Researcher: The target is the cold shock protein CspA from Alphaproteobacteria: MSSKQGIVKWFNPKKGYGFIQQDDDPENDMFVHVSSLQKANISVLNEGDKVSYEVEEENGRKSAINIKQI

The starting design is an antibody Fv: VH: QVELVQSGAEVKKPGESLKISCKGSGYTFTKYWIGWVRQAPGKGLEWMGIINPNDGSTRYSPSFQGQVTISADKSISTAYLQWSSLKASDTAMYYCARTTEHYPFTPFGYWGQGTLVTVSS VL: DIALTQPASVSGSPGQSITISCTGTSSDVDDYNEVSWYQQHPGKAPKLMIYEDSKRPSGVSNRFSGSKSGNTASLTISGLQAEDEADYYCSSSYILEFITVFGGGTKLTVL

How does it sit on the target?

Modeller: Every structure and outcome here is a prediction from a modelled interface, not a measurement. H: and L: mark the binder's heavy and light chains, target residues have no prefix, and numbering is sequential along each chain.

H:Tyr103, H:Phe105, L:Ile95, L:Leu96 and L:Phe98 cover an aromatic face formed by Trp10, Tyr17, Phe19, Phe31 and His33 on the target's strands. Around it, H:Asp55 forms a salt bridge with Lys62, as does L:Glu34 with Lys15. H:Asn54 hydrogen-bonds to Asn28, and H:Arg59 to the backbone of Asn59.

Researcher: What does the first step, H:Asn54His/H:Ser57Leu, do?

Modeller: It ranks far better and becomes the running best. In CDR-H2, H:His54 trades the hydrogen bond to Asn28 for one to Asp25 and lies against both loop residues, while H:Asp55 now bonds to Asn28. Where serine only grazes Lys62, leucine rests on Gly60 and Lys62. The added packing probably helps, though this step cannot divide the credit.

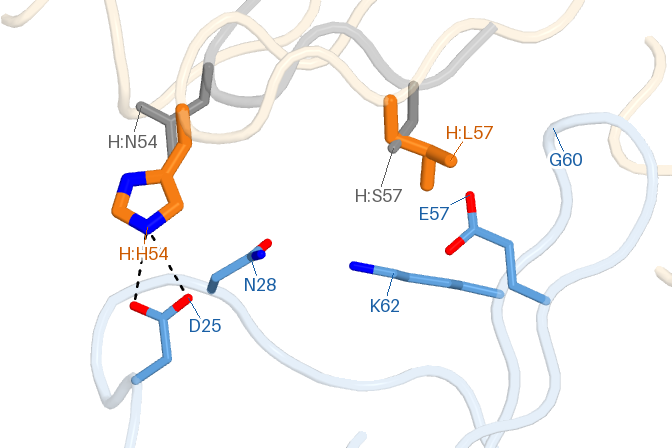
H:Asn54His/H:Ser57Leu near Asp25, Asn28, Gly60 and Lys62, with old side chains gray, new ones orange and target residues blue. Here and below, any dashes link polar atoms that lie close in one sampled model; the discussion ignores those that don't recur across predictions.

Researcher: And adding H:Lys31Arg/H:Tyr103His?

Modeller: That ranks better, so both edits carry forward. In CDR-H1, a lysine that brushes Glu27 becomes an arginine near the similarly charged Lys9. In CDR-H3, histidine keeps tyrosine's contact with Phe19 but loses the Trp10 hydrogen bond and the packing against Trp10 and Asp29. These contacts do not explain the gain.

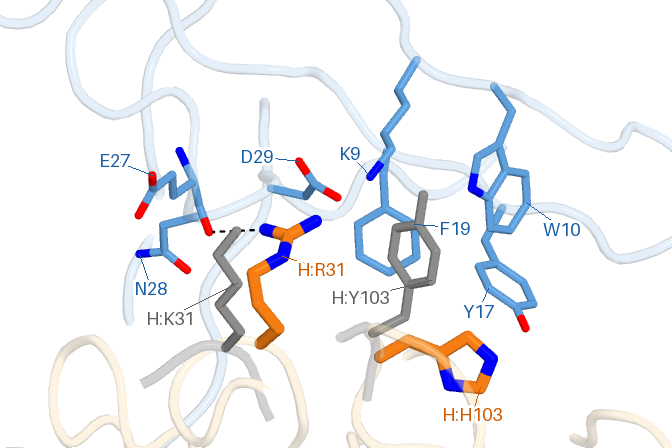
H:Lys31Arg/H:Tyr103His with Lys9, Trp10, Phe19, Glu27 and Asp29.

Researcher: How about H:Leu57Gly/L:Ile95Val?

Modeller: The pair ranks worse, and the running best stands. Glycine has no side chain to replace leucine's packing against Gly60 and Lys62. In CDR-L3, valine meets Tyr17 and Phe31 just as isoleucine does, so the lost leucine looks the likelier cause.

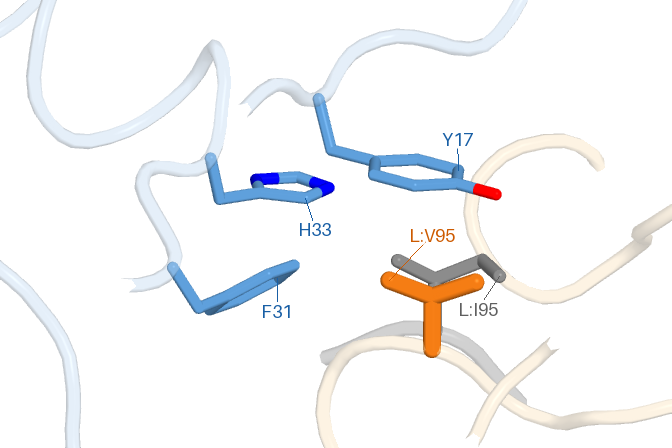
L:Ile95Val beside Tyr17, Phe31 and His33.

Researcher: What happens with H:His54Tyr?

Modeller: It ranks far worse, so histidine stays. Tyrosine also hydrogen-bonds to Asp25 and lies against Asp25 and Asn28, which leaves the drop unexplained by the contacts. The larger ring may fit this loop less comfortably.

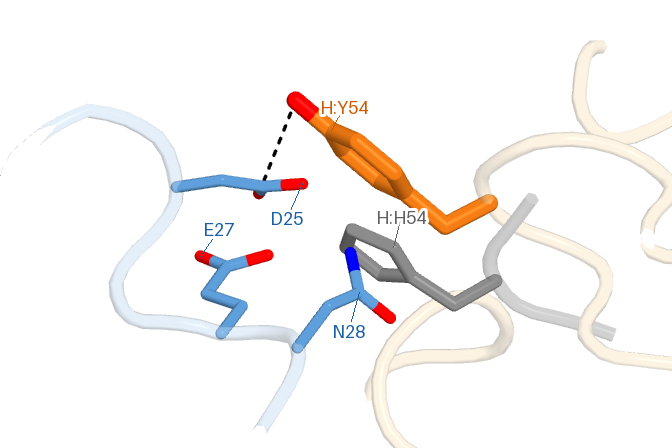
H:His54Tyr beside Asp25, Glu27 and Asn28.

Researcher: And H:Leu57Pro/L:Glu97Leu?

Modeller: This variant ranks far worse and is dropped. It has no reliable predicted pose, so its contacts are unknown. The edits remove the leucine covering Gly60 and Lys62 and the CDR-L3 glutamate that forms a salt bridge with Arg61. Either loss could matter, as could proline's restriction of the backbone.

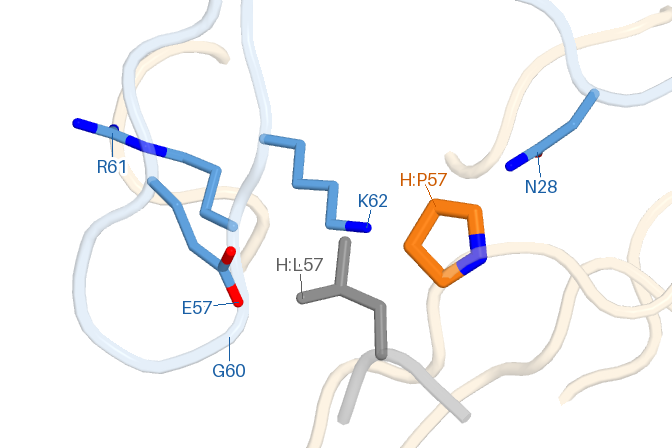
H:Leu57Pro with Gly60, Arg61 and Lys62.

Researcher: What comes of H:Phe105Trp/L:Asp30Val?

Modeller: It ranks far worse than the running best, and its placement is also uncertain. Before the edits, H:Phe105 in CDR-H3 sits on Tyr17 and Phe31, while L:Asp30 in CDR-L1 only skims His33 and Val34. Tryptophan may be too bulky there, but its effect cannot be separated from valine's. Neither is kept.

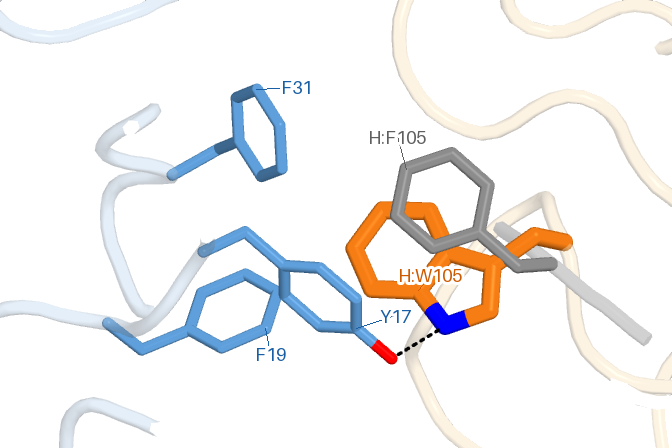
H:Phe105Trp with Tyr17, Phe19 and Phe31.

Researcher: Where does L:Asp30Gly/L:Glu97Ser land?

Modeller: It ranks worse and is set aside. L:Gly30 is as peripheral as the aspartate, just brushing Lys15, and serine cannot keep the salt bridge to Arg61. H:Arg59 also loses its packing against Gly60 and Arg61. Those losses seem to outweigh new contacts from H:Phe105 to Phe19 and from L:Asn33 to Tyr17.

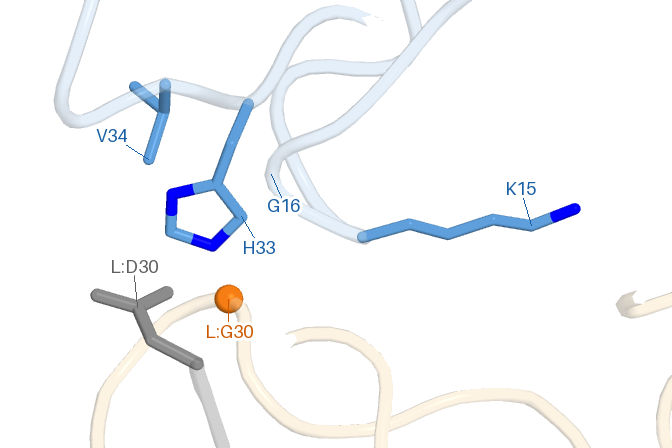
L:Asp30Gly near Lys15, His33 and Val34.

Researcher: What about H:Thr58Lys/H:His102Glu?

Modeller: Together they rank far worse, leaving the running best unchanged. In CDR-H2, lysine, like threonine, makes only glancing contact around Gly60, but neighbouring H:Arg59 loses its Asn59 hydrogen bond and its Gly60 packing. In CDR-H3, a histidine lightly touching Lys9, Phe19 and Asp29 becomes a negative charge near Asp29. Either the disturbed loop or that repulsion could be responsible.

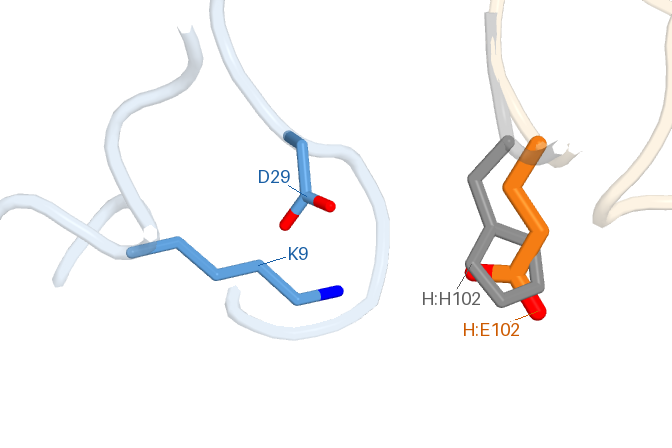
H:His102Glu with Lys9 and Asp29.

Researcher: And H:His54Gln/H:His102Ile?

Modeller: That step ranks far worse and is discarded. No dependable pose emerges. Glutamine removes the ring lying against Asp25 and Asn28, and isoleucine puts a nonpolar group at a position near charged Lys9 and Asp29. Both are plausible costs, and neither is isolated.

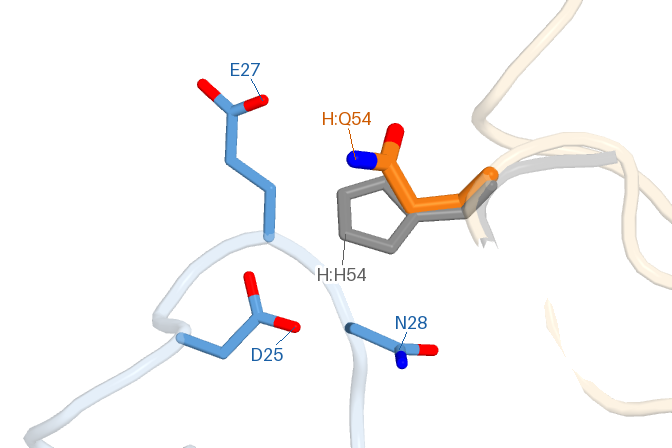
H:His54Gln, laid onto the earlier design's pose, near Asp25, Glu27 and Asn28.

Researcher: What does L:Ile95Val do alone?

Modeller: Alone it ranks better and joins the running best. Valine is one carbon smaller and touches the same Tyr17 and Phe31, so the contacts give no clear reason, although a neater fit is possible. This points to glycine as the liability in H:Leu57Gly/L:Ile95Val.

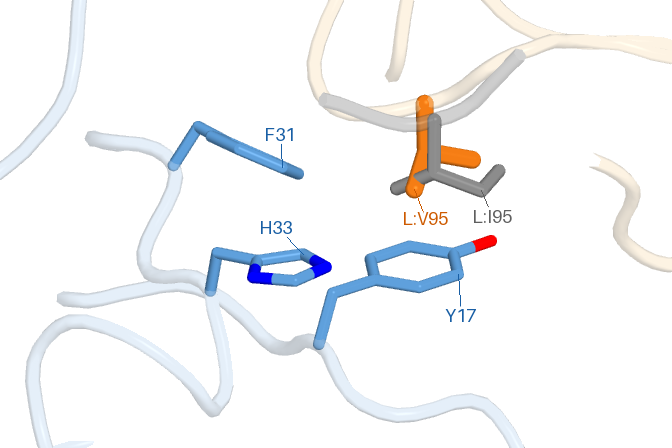
L:Ile95Val with Tyr17, Phe31 and His33.

Researcher: How does H:Leu57Ser compare?

Modeller: Returning to serine ranks worse, so leucine remains. Packing against Gly60 and Lys62 fades to a light touch, and H:Arg59 no longer rests on Gly60. Along with the glycine result, this suggests the position needs enough nonpolar bulk to cover the target's backbone and the lysine's hydrocarbon stem.

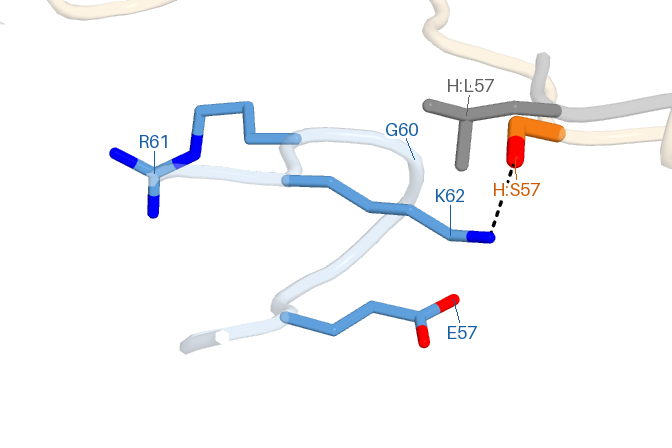
H:Leu57Ser near Gly60, Arg61 and Lys62.

Researcher: And H:Arg31Glu?

Modeller: The charge reversal ranks worse and is not kept. In the running best, arginine lies against Glu27 and forms a salt bridge with it, despite nearby Lys9. Glutamate instead puts two negative charges together, which probably costs more than H:His103 gains by reaching Trp10.

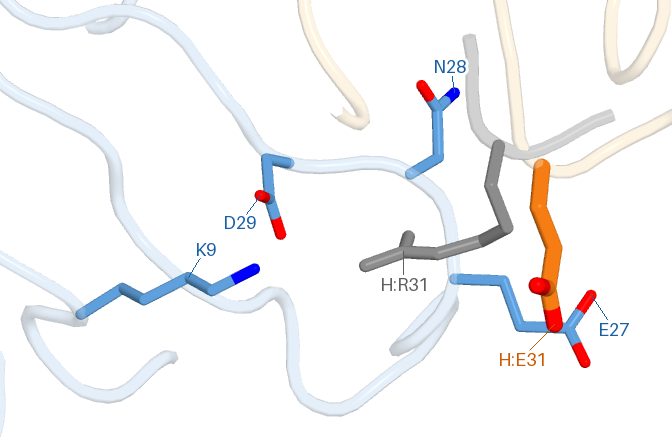
H:Arg31Glu with Lys9 and Glu27.

Researcher: What follows from H:Phe105Leu/L:Leu96Asp?

Modeller: The design ranks far worse, and neither edit carries forward. Its pose is too uncertain to read. Leucine removes an aromatic partner of Tyr17 and Phe31, while aspartate puts a charge where L:Leu96 leans on His33. Either could spoil the cover over the aromatic face.

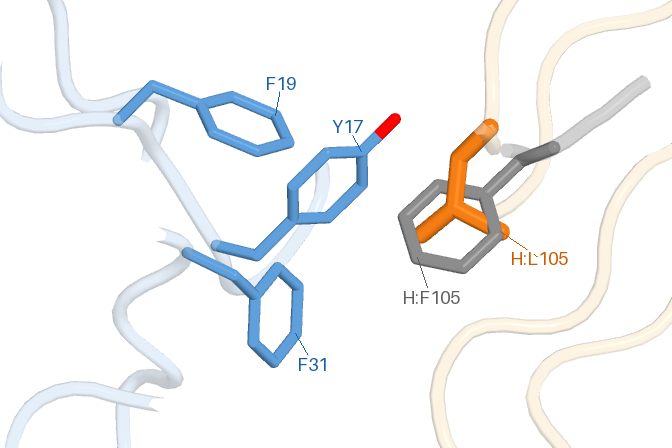
H:Phe105Leu beside Tyr17, Phe19 and Phe31.

Researcher: What about H:His102Glu by itself?

Modeller: It ranks better, giving a new running best. Histidine only grazes Lys9 and Asp29, whereas glutamate forms a salt bridge with Lys9, and H:His103 gains packing against Trp10 and Tyr17. These gains appear to outweigh the nearness of Asp29 and the lost packing of H:His54 against Asp25. The earlier pairing with H:Thr58Lys lacks this bridge, which casts suspicion on that lysine, although the backgrounds also differ by L:Ile95Val.

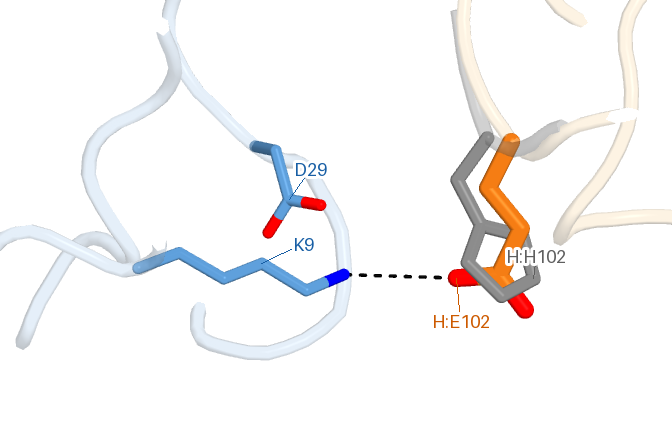
H:His102Glu near Lys9 and Asp29.

Researcher: And H:His103Thr/L:Glu97Lys?

Modeller: This combination ranks far worse and is left behind. It cannot be placed with confidence. Threonine lacks the ring that meets Trp10, Tyr17 and Phe19, and lysine turns the salt-bridge partner of Arg61 into a like charge. Both may contribute.

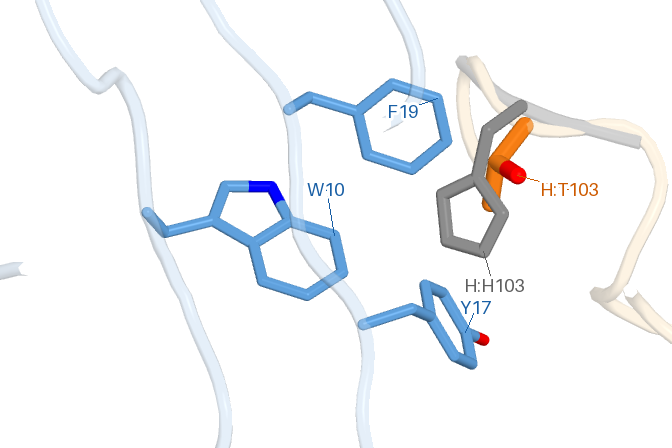
H:His103Thr, laid onto the earlier design's pose, with Trp10, Tyr17 and Phe19.

Researcher: How does H:Arg31Tyr/H:Arg59Asp fare?

Modeller: It ranks far worse, so both arginines stay. Aspartate replaces a like-charge pairing with a salt bridge to Arg61, but gives up the Asn59 hydrogen bond and Gly60 packing. Tyrosine loses arginine's hold on Glu27 and finds no steady partner. The hydrogen bonds from H:Asn52 to Asn28 and H:His54 to Asp25 also vanish. One favorable charge pair apparently cannot offset losses on two target loops.

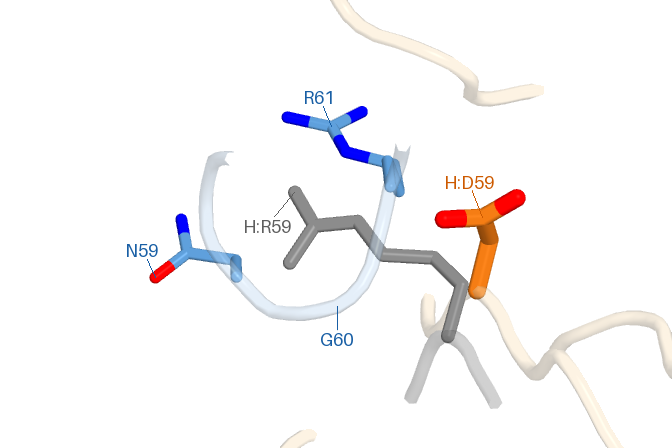
H:Arg59Asp with Asn59, Gly60 and Arg61.

Researcher: Which design is best overall?

Modeller: The one carrying H:Lys31Arg/H:Asn54His/H:Ser57Leu/H:His102Glu/H:Tyr103His/L:Ile95Val. It ranks far better than the start, and its predicted interface is confident. Its sequence is: VH: QVELVQSGAEVKKPGESLKISCKGSGYTFTRYWIGWVRQAPGKGLEWMGIINPHDGLTRYSPSFQGQVTISADKSISTAYLQWSSLKASDTAMYYCARTTEEHPFTPFGYWGQGTLVTVSS VL: DIALTQPASVSGSPGQSITISCTGTSSDVDDYNEVSWYQQHPGKAPKLMIYEDSKRPSGVSNRFSGSKSGNTASLTISGLQAEDEADYYCSSSYVLEFITVFGGGTKLTVL

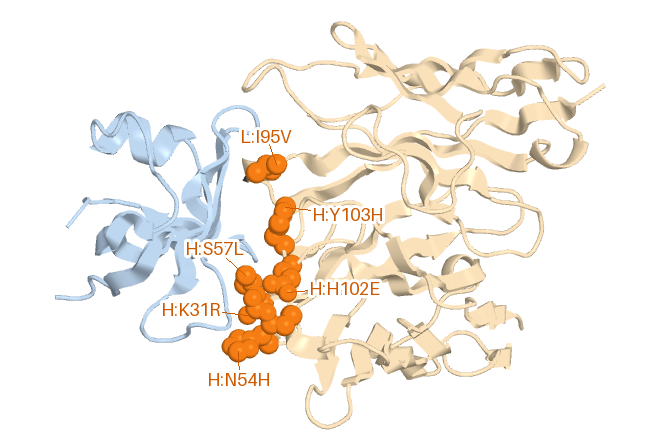
The whole final complex, with the target pale blue, the binder pale orange and side chains that differ from the start as orange spheres.

Researcher: So what does this target want from a binder?

Modeller: The predictions favor rings and compact nonpolar side chains over the aromatic face: H:His103 on Trp10, Tyr17 and Phe19, H:Phe105 and L:Val95 around Tyr17 and Phe31, L:Phe98 on Phe31, and L:Leu96 on His33. At the loops, they favor H:His54 bonding to Asp25, H:Arg31 holding Glu27, H:Leu57 covering Gly60 and Lys62, and H:Arg59 reaching the Asn59 backbone. Acidic side chains meet the positive rim: H:Glu102 with Lys9, L:Glu34 and L:Glu52 with Lys15, L:Glu97 with Arg61, and H:Asp55 with Lys62.

Single edits argue against tyrosine at H:54, serine at H:57 and glutamate at H:31. Paired edits argue, less specifically, against replacing H:Phe105, H:Arg59 or L:Glu97. Overall, the predictions favor matching local charge while keeping the neighbouring packing and hydrogen bonds intact.